A phenylalanine sits partway along a helix of a diguanylate cyclase from Pseudomonadota, with alanine, valine and arginine among its neighbours. This protein is the target, and the binder is a nanobody whose three variable loops are CDR1, CDR2 and CDR3.

Target sequence: MNRTEQFRLLAKYNEWMNLKLYEAAASLPAEARQAERGAFFGSLHGTLQHIVAADTIWLRRFGSHARFADVLADCTALPQPPSLQGEEMEFEAMRARRVFLDRQILQWTDALGEDDLDQTLQYRSMNGSPGSRPMDGLLLHFFNHQTHHRGQATTLLSQAGADVGATDLLILVADI

Starting nanobody: EVQLVESGGGLVQAGGSLRLSCVASGISVSNAFLAWYRQPPGNERDWVATIFRSFKLYADSVKGRFTVSRDNAKNTLYLQMNSLEPEDTATYYCWDLISGIWGQGTLVTVSS

Predicted starting complex, target first:
């Protein structure tokens, strides 16, 4: 499995997991999603909102690269999140944003070539500082960050009595 | 200041059609992340549809019957509702994600 195939697999895993997480979250009353539970971003809602904000920030940065400007044009049209917590979003609006982002990620990873992964991305951090990093490392960060915070979200869902079901990436890896 | 004004609600028999409008000011519908919600009598608001540029998404209960669209020249969001059922009876609201602003709502009543 080459790097582009690995990132396409991670994109499919992200969509698969996000659909299940948001379905489980939708089964809870709004008060249960918003309850302060001491998580890193406070609540289940805050955790999901952070993932959406972080993904939006990164997809806008990736879309600033000439190679991805067309395929990610709709992501760069989104407003910049005001913070890592993101803007306040009503749950169904956030879910619709999540579906939109995941479709963009699938289209983007389908367009990736191995040569694209060898390039450097120039970008600015939220405080305006310049960044310059290898594209393949940034994609690893992008998908790893989602999985890290989804781990927090699945814990909060389980504690609230919602069942997410299977979470193993292994399920999507072909049996040889 | 962002304002959203819904119109086009009314009484319709089951199986009928209506087209709702949401006229926006203070934002451009061409680049706004917009949604339709509905509030059935005695219930909470339910999400119906979302539109952002070419992206559209529908609740399962309305998929295939409702179509969201916009007219950028009129700065207006539309909801075309076909094959209406009594369960579609609700006050319909448009919502702008960025501003958090709701419209005032338009009542749709579907008689059996």

All structures and outcomes here are computed rather than measured, with the effect of each swap inferred from the predicted interface. Numbering is sequential along each chain and follows no antibody scheme. Every swap is made in the nanobody, and each mutant is compared with the working design, the best so far. At the outset this is the starting sequence, which has no reliable placement on the target.

When Phe33Glu in CDR1, Phe55Met and Lys56Tyr in CDR2, and Leu97Gln in CDR3 are introduced together, predicted binding is weakened. The mutant gives up two aromatic rings, gains another and makes CDR3 more polar. Neither it nor its parent docks convincingly, so no contact explains the loss.

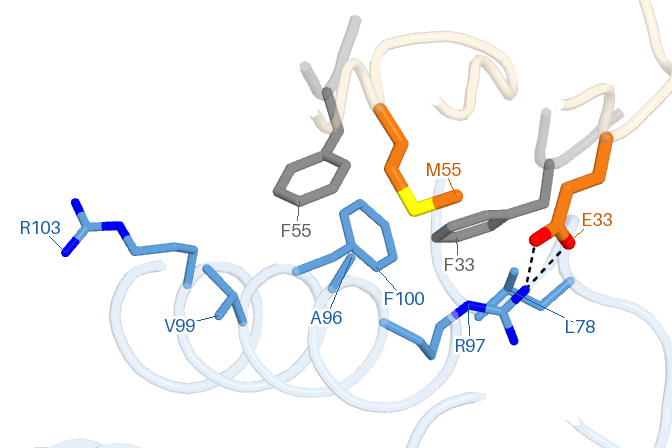
Phe33Glu and Phe55Met near target Leu78, Arg97 and Phe100, with old side chains in gray, new ones in orange and target residues in blue. Here and below, any dashes link polar atoms that lie close in one sampled model; the description keeps to bonds found in a majority of the models.

For Leu97Trp alone, predicted binding is down. The CDR3 side chain grows larger while remaining hydrophobic, and the nanobody still finds no definite position.

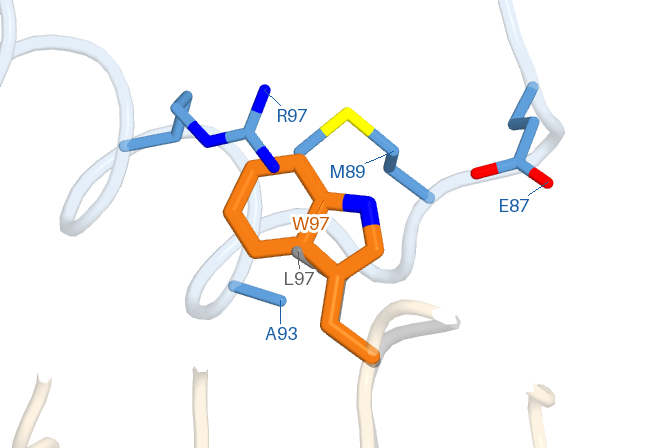
Leu97Trp with target Glu87, Met89, Ala93 and Arg97.

With Phe55Trp in CDR2, the modelled complex is weaker. An indole offers more surface than a phenyl ring, but the placement remains too uncertain to say what it meets.

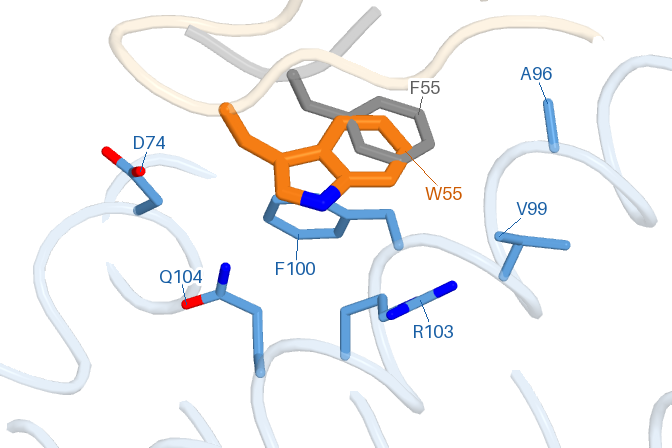
Phe55Trp with target Val99, Phe100 and Arg103.

When Phe55Leu is introduced, binding is again predicted to weaken. Neither a larger ring nor a smaller aliphatic group helps here, and without a dependable complex the reason is unclear. The starting sequence remains the working design.

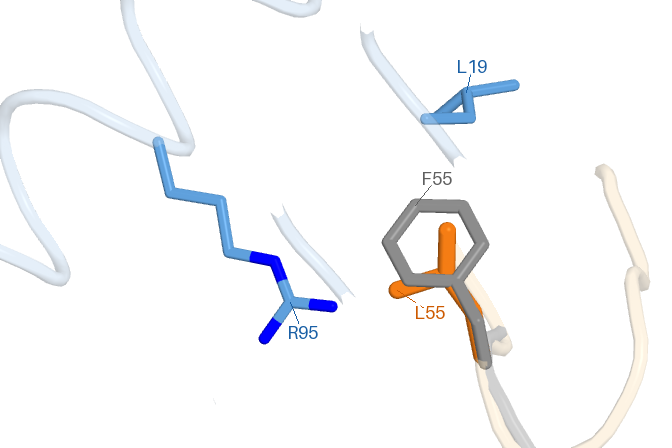
Phe55Leu with target Leu19 and Arg95, the old binder laid onto the new pose.

For Leu97Asp, predicted binding is sharply up, and this mutant becomes the working design. The nanobody now takes a definite position, with its Asp97 forming a salt bridge to the target's Arg97 (the shared number is a coincidence). Neither leucine nor tryptophan can pair with a positive charge, which probably explains the difference. The gain comes even though the new carboxylate lies near another negative charge, target Glu87.

The rest of the interface can now be read. In CDR1, Phe33 rests against target Leu78, Arg97 and Phe100. In CDR2, Phe52 and Phe55 also meet target Phe100, Arg53 forms a salt bridge with target Asp74, and Leu57 touches target Ala96 and Val99. Ile98 of CDR3 lies against Pro79 in a target loop.

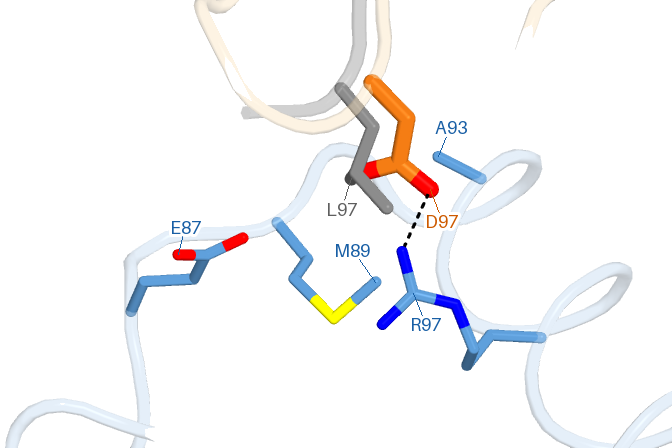
Leu97Asp with target Glu87, Met89, Ala93 and Arg97.

With Arg53Tyr, Leu57Pro, Asp97Ser and Ile98Leu, the modelled complex is far weaker. The mutant loses its defined placement and is set aside. Tyrosine and serine cannot replace the salt bridges to target Asp74 and Arg97, and proline may distort the CDR2 backbone. Any of these could contribute, and the four swaps cannot be separated.

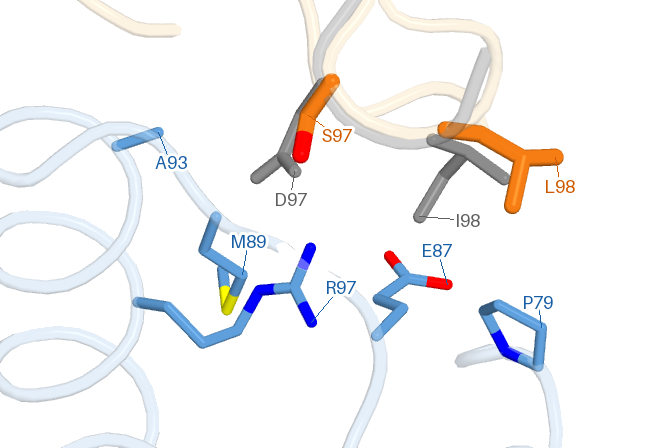
Asp97Ser and Ile98Leu with target Pro79, Glu87 and Arg97, the mutant laid onto the earlier design's pose.

When Leu57Ala and Ile98Asn are introduced, predicted binding is greatly weakened. The first shortens the side chain that reaches target Ala96 and Val99, and the second puts a polar amide where isoleucine meets Pro79. Both reduce hydrophobic surface, but the mutant no longer docks reliably, so the cause is unresolved.

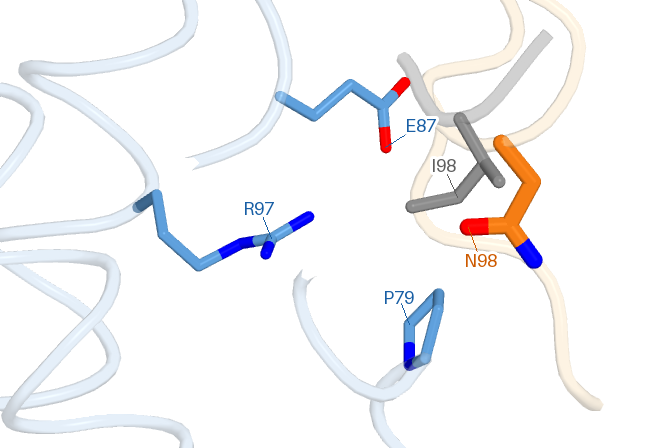
Ile98Asn with target Pro79, Glu87 and Arg97.

For Phe33Gly, Leu57Glu, Asp97Ile and Ile98Leu, predicted binding is steeply down. Again no trustworthy complex forms. Glycine removes the ring lying against target Leu78, Arg97 and Phe100, glutamate brings charge to a position facing nonpolar residues, and isoleucine abolishes the salt bridge to target Arg97. The result fits a need for the ring and the acid without isolating either.

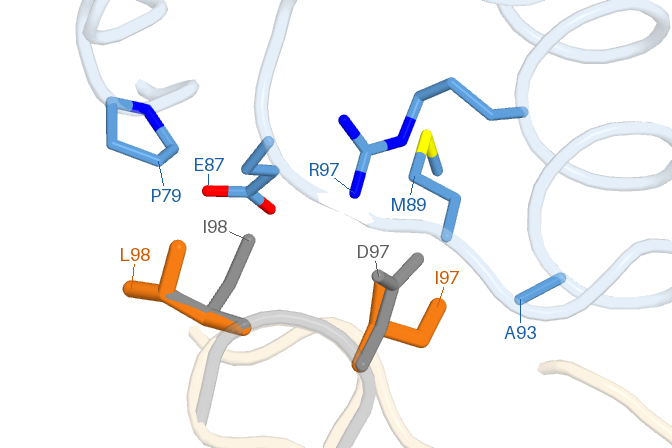
Asp97Ile and Ile98Leu with target Pro79, Glu87 and Arg97, the mutant laid onto the earlier design's pose.

With Phe33Trp, Phe52Trp, Phe55Ile and Ile98Phe, the modelled complex is much weaker. This mutant stays docked, so its contacts can be compared. Trp33 keeps the partners of the old ring, Trp52 hydrogen-bonds to the backbone of target Asp74, and Phe98 reaches target Leu78 as well as Pro79. Ile55, however, touches only target Phe100, whereas phenylalanine also reaches Val99 and Arg103.

Nearby, the nanobody's Leu57 shifts from target Val99 to Phe100, and its framework Trp47 replaces Thr50 against target Ala96. Poorer coverage of the helix by residue 55 may be to blame, as may crowding by three enlarged side chains. New contacts do not necessarily make a better interface, and the Leu97Asp mutant remains the working design.

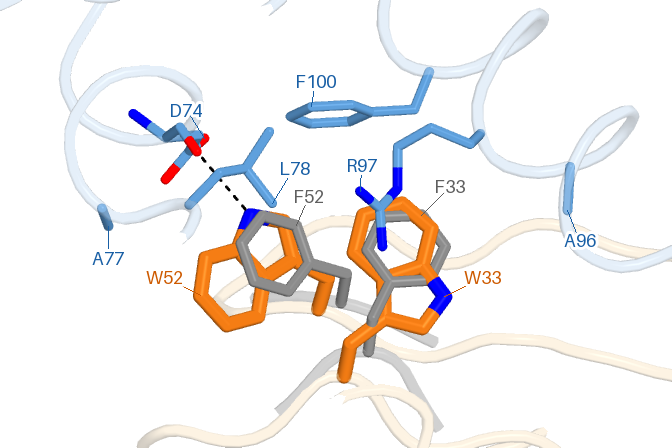
Phe52Trp and Phe33Trp with target Asp74, Leu78, Arg97 and Phe100.

When Ser28Thr and Phe33Trp in CDR1 are introduced with Ser99Asn and Gly100Arg in CDR3, predicted binding is improved, and all four swaps are carried forward. Trp33 retains target Leu78, Arg97 and Phe100 and extends to Ala96. The nanobody's Arg100 hydrogen-bonds to the backbone of target Glu88, where glycine makes no lasting contact, and brings positive charge to an acidic loop. Positions 28 and 99 have no consistent contact with the target before or after.

Trp33 and Arg100 are therefore the likelier contributors, although neither is tested alone. Since Trp33 also appears in the preceding mutant, it is evidently tolerated but no guarantee of a gain.

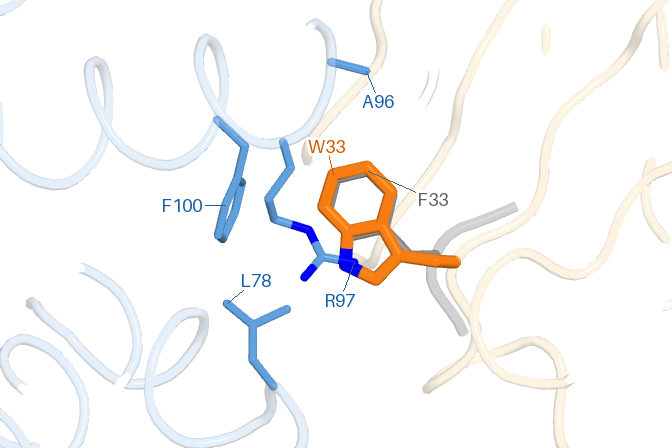
Phe33Trp with target Leu78, Ala96, Arg97 and Phe100.

For Leu57Gly and Ile98Asn, predicted binding is up, and the pair joins the working design. Gly57 gives up the contacts with target Ala96 and Val99, while Asn98 still lies against Pro79. The gains appear elsewhere: framework Trp47 settles against target Ala93 and Ala96, and the nanobody's Arg100 meets target Glu87. Trp33 and Thr50 both let go of Ala96.

Removing the leucine may allow the nanobody to reseat with Trp47 against the small alanines of the helix. Yet the similar pair Leu57Ala and Ile98Asn fares very badly in the earlier design, so making room cannot be the whole explanation. The difference could lie in glycine's backbone freedom or in the four swaps adopted in between.

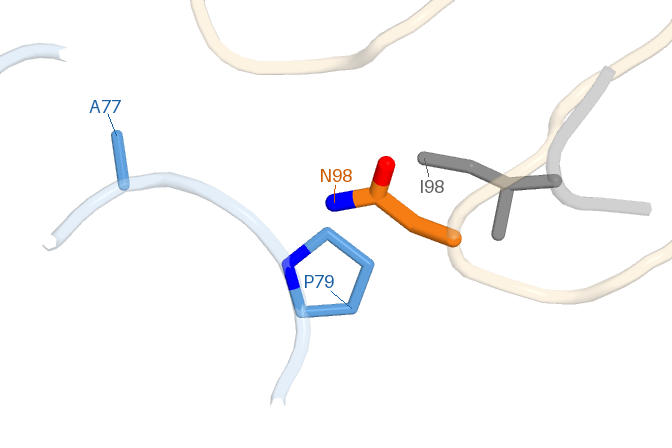
Ile98Asn with target Ala77 and Pro79.

With Arg53His and Asn98Tyr, the modelled complex is far weaker. His53 still touches target Asp74, but a hydrogen bond replaces the salt bridge, as expected of a shorter and mostly neutral side chain. Tyr98 meets target Pro79 just as asparagine does, adding bulk without a new partner. The lost charge pair is a plausible cause, though the tyrosine may share responsibility.

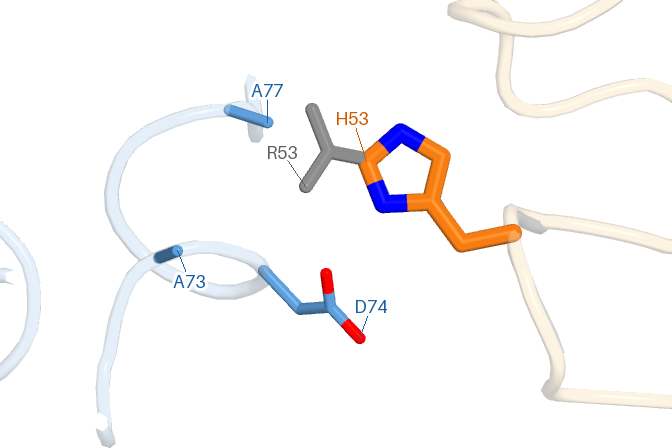
Arg53His with target Ala73, Asp74 and Ala77.

When Trp33Pro and Arg53Gly are introduced, predicted binding is severely weakened. The nanobody no longer holds a clear position. Proline cannot cover target Leu78, Arg97 and Phe100 as the indole does, and glycine has nothing to offer Asp74. A hydrophobic contact and a charge pair disappear together, so their separate costs are unknown.

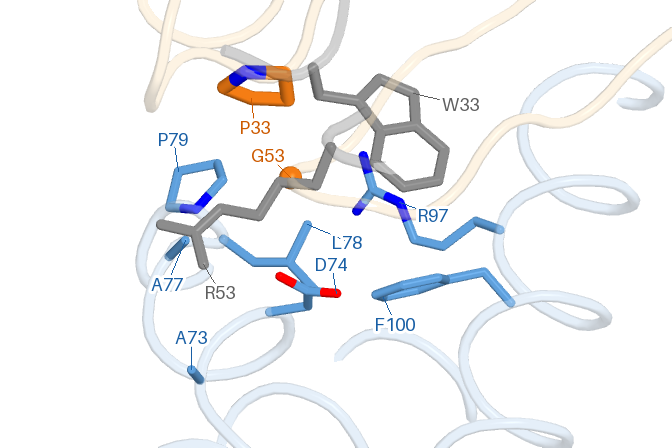
Trp33Pro and Arg53Gly with target Asp74, Leu78, Arg97 and Phe100.

For Arg53Leu and Phe55Tyr, predicted binding is far down. The placement again becomes uncertain. Leucine cannot pair with target Asp74, and tyrosine adds a hydroxyl to a ring that sits among nonpolar Ala96, Val99 and Phe100 of the target. Every mutant lacking Arg53 does badly, which suggests that its charge matters, although each carries other swaps too.

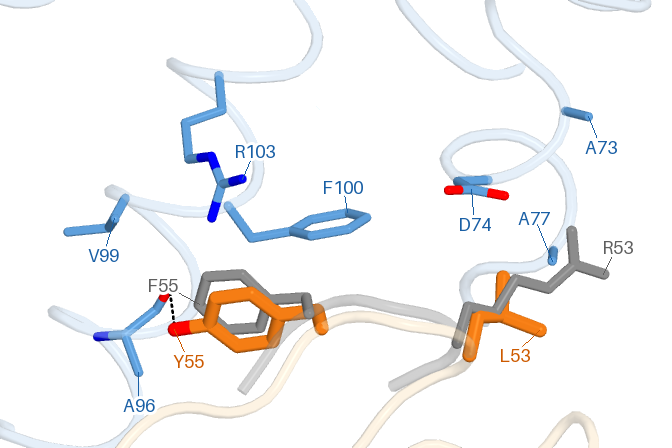
Phe55Tyr and Arg53Leu with target Asp74, Ala96, Val99 and Phe100.

With Phe52Tyr in CDR2, the modelled complex is essentially no different, and the working design keeps phenylalanine. Tyr52 preserves the contacts with target Asp74, Leu78 and Phe100, loses Ala77, and adds a hydrogen bond to the Asp74 backbone. That bond may merely repay the lost contact and the cost of taking a hydroxyl out of water.

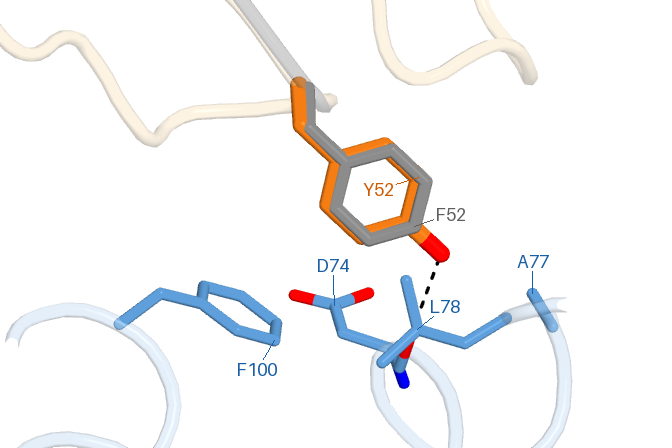
Phe52Tyr with target Asp74, Ala77, Leu78 and Phe100.

The best design overall thus carries Ser28Thr, Phe33Trp, Leu57Gly, Leu97Asp, Ile98Asn, Ser99Asn and Gly100Arg. Its interface is modelled with confidence, and its predicted binding is far better than that of the start.

Final nanobody: EVQLVESGGGLVQAGGSLRLSCVASGITVSNAWLAWYRQPPGNERDWVATIFRSFKGYADSVKGRFTVSRDNAKNTLYLQMNSLEPEDTATYYCWDDNNRIWGQGTLVTVSS

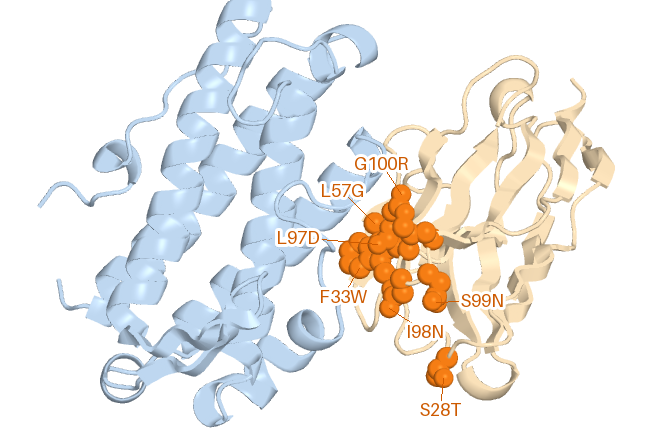
The whole final complex, with the target in pale blue, the nanobody in pale orange and the side chains that differ from the start as orange spheres.

For this target, the predictions favor aromatic side chains around a hydrophobic centre, with complementary charges at its edges. Nanobody Trp33, Phe52 and Phe55 surround target Phe100 and between them cover Leu78, Ala96 and Val99, while framework Trp47 lies along target Glu92, Ala93 and Ala96. Position 52 accepts phenylalanine or tyrosine, and no replacement tried at 55 improves on phenylalanine.

Among the charges, the best evidence is for aspartate at nanobody position 97, opposite target Arg97, the only gain traced to a single swap. The predictions also favor arginine at 53, paired with target Asp74, and arginine at 100, which in the final model forms a salt bridge with target Glu87 and a hydrogen bond to the Glu88 backbone. Glycine at 57 and asparagine at 98, the latter beside target Pro79, are supported only as a pair in this background. The changes to avoid are those that neutralize position 53 or 97, strip the ring from 33 or 55, or enlarge several interface side chains at once.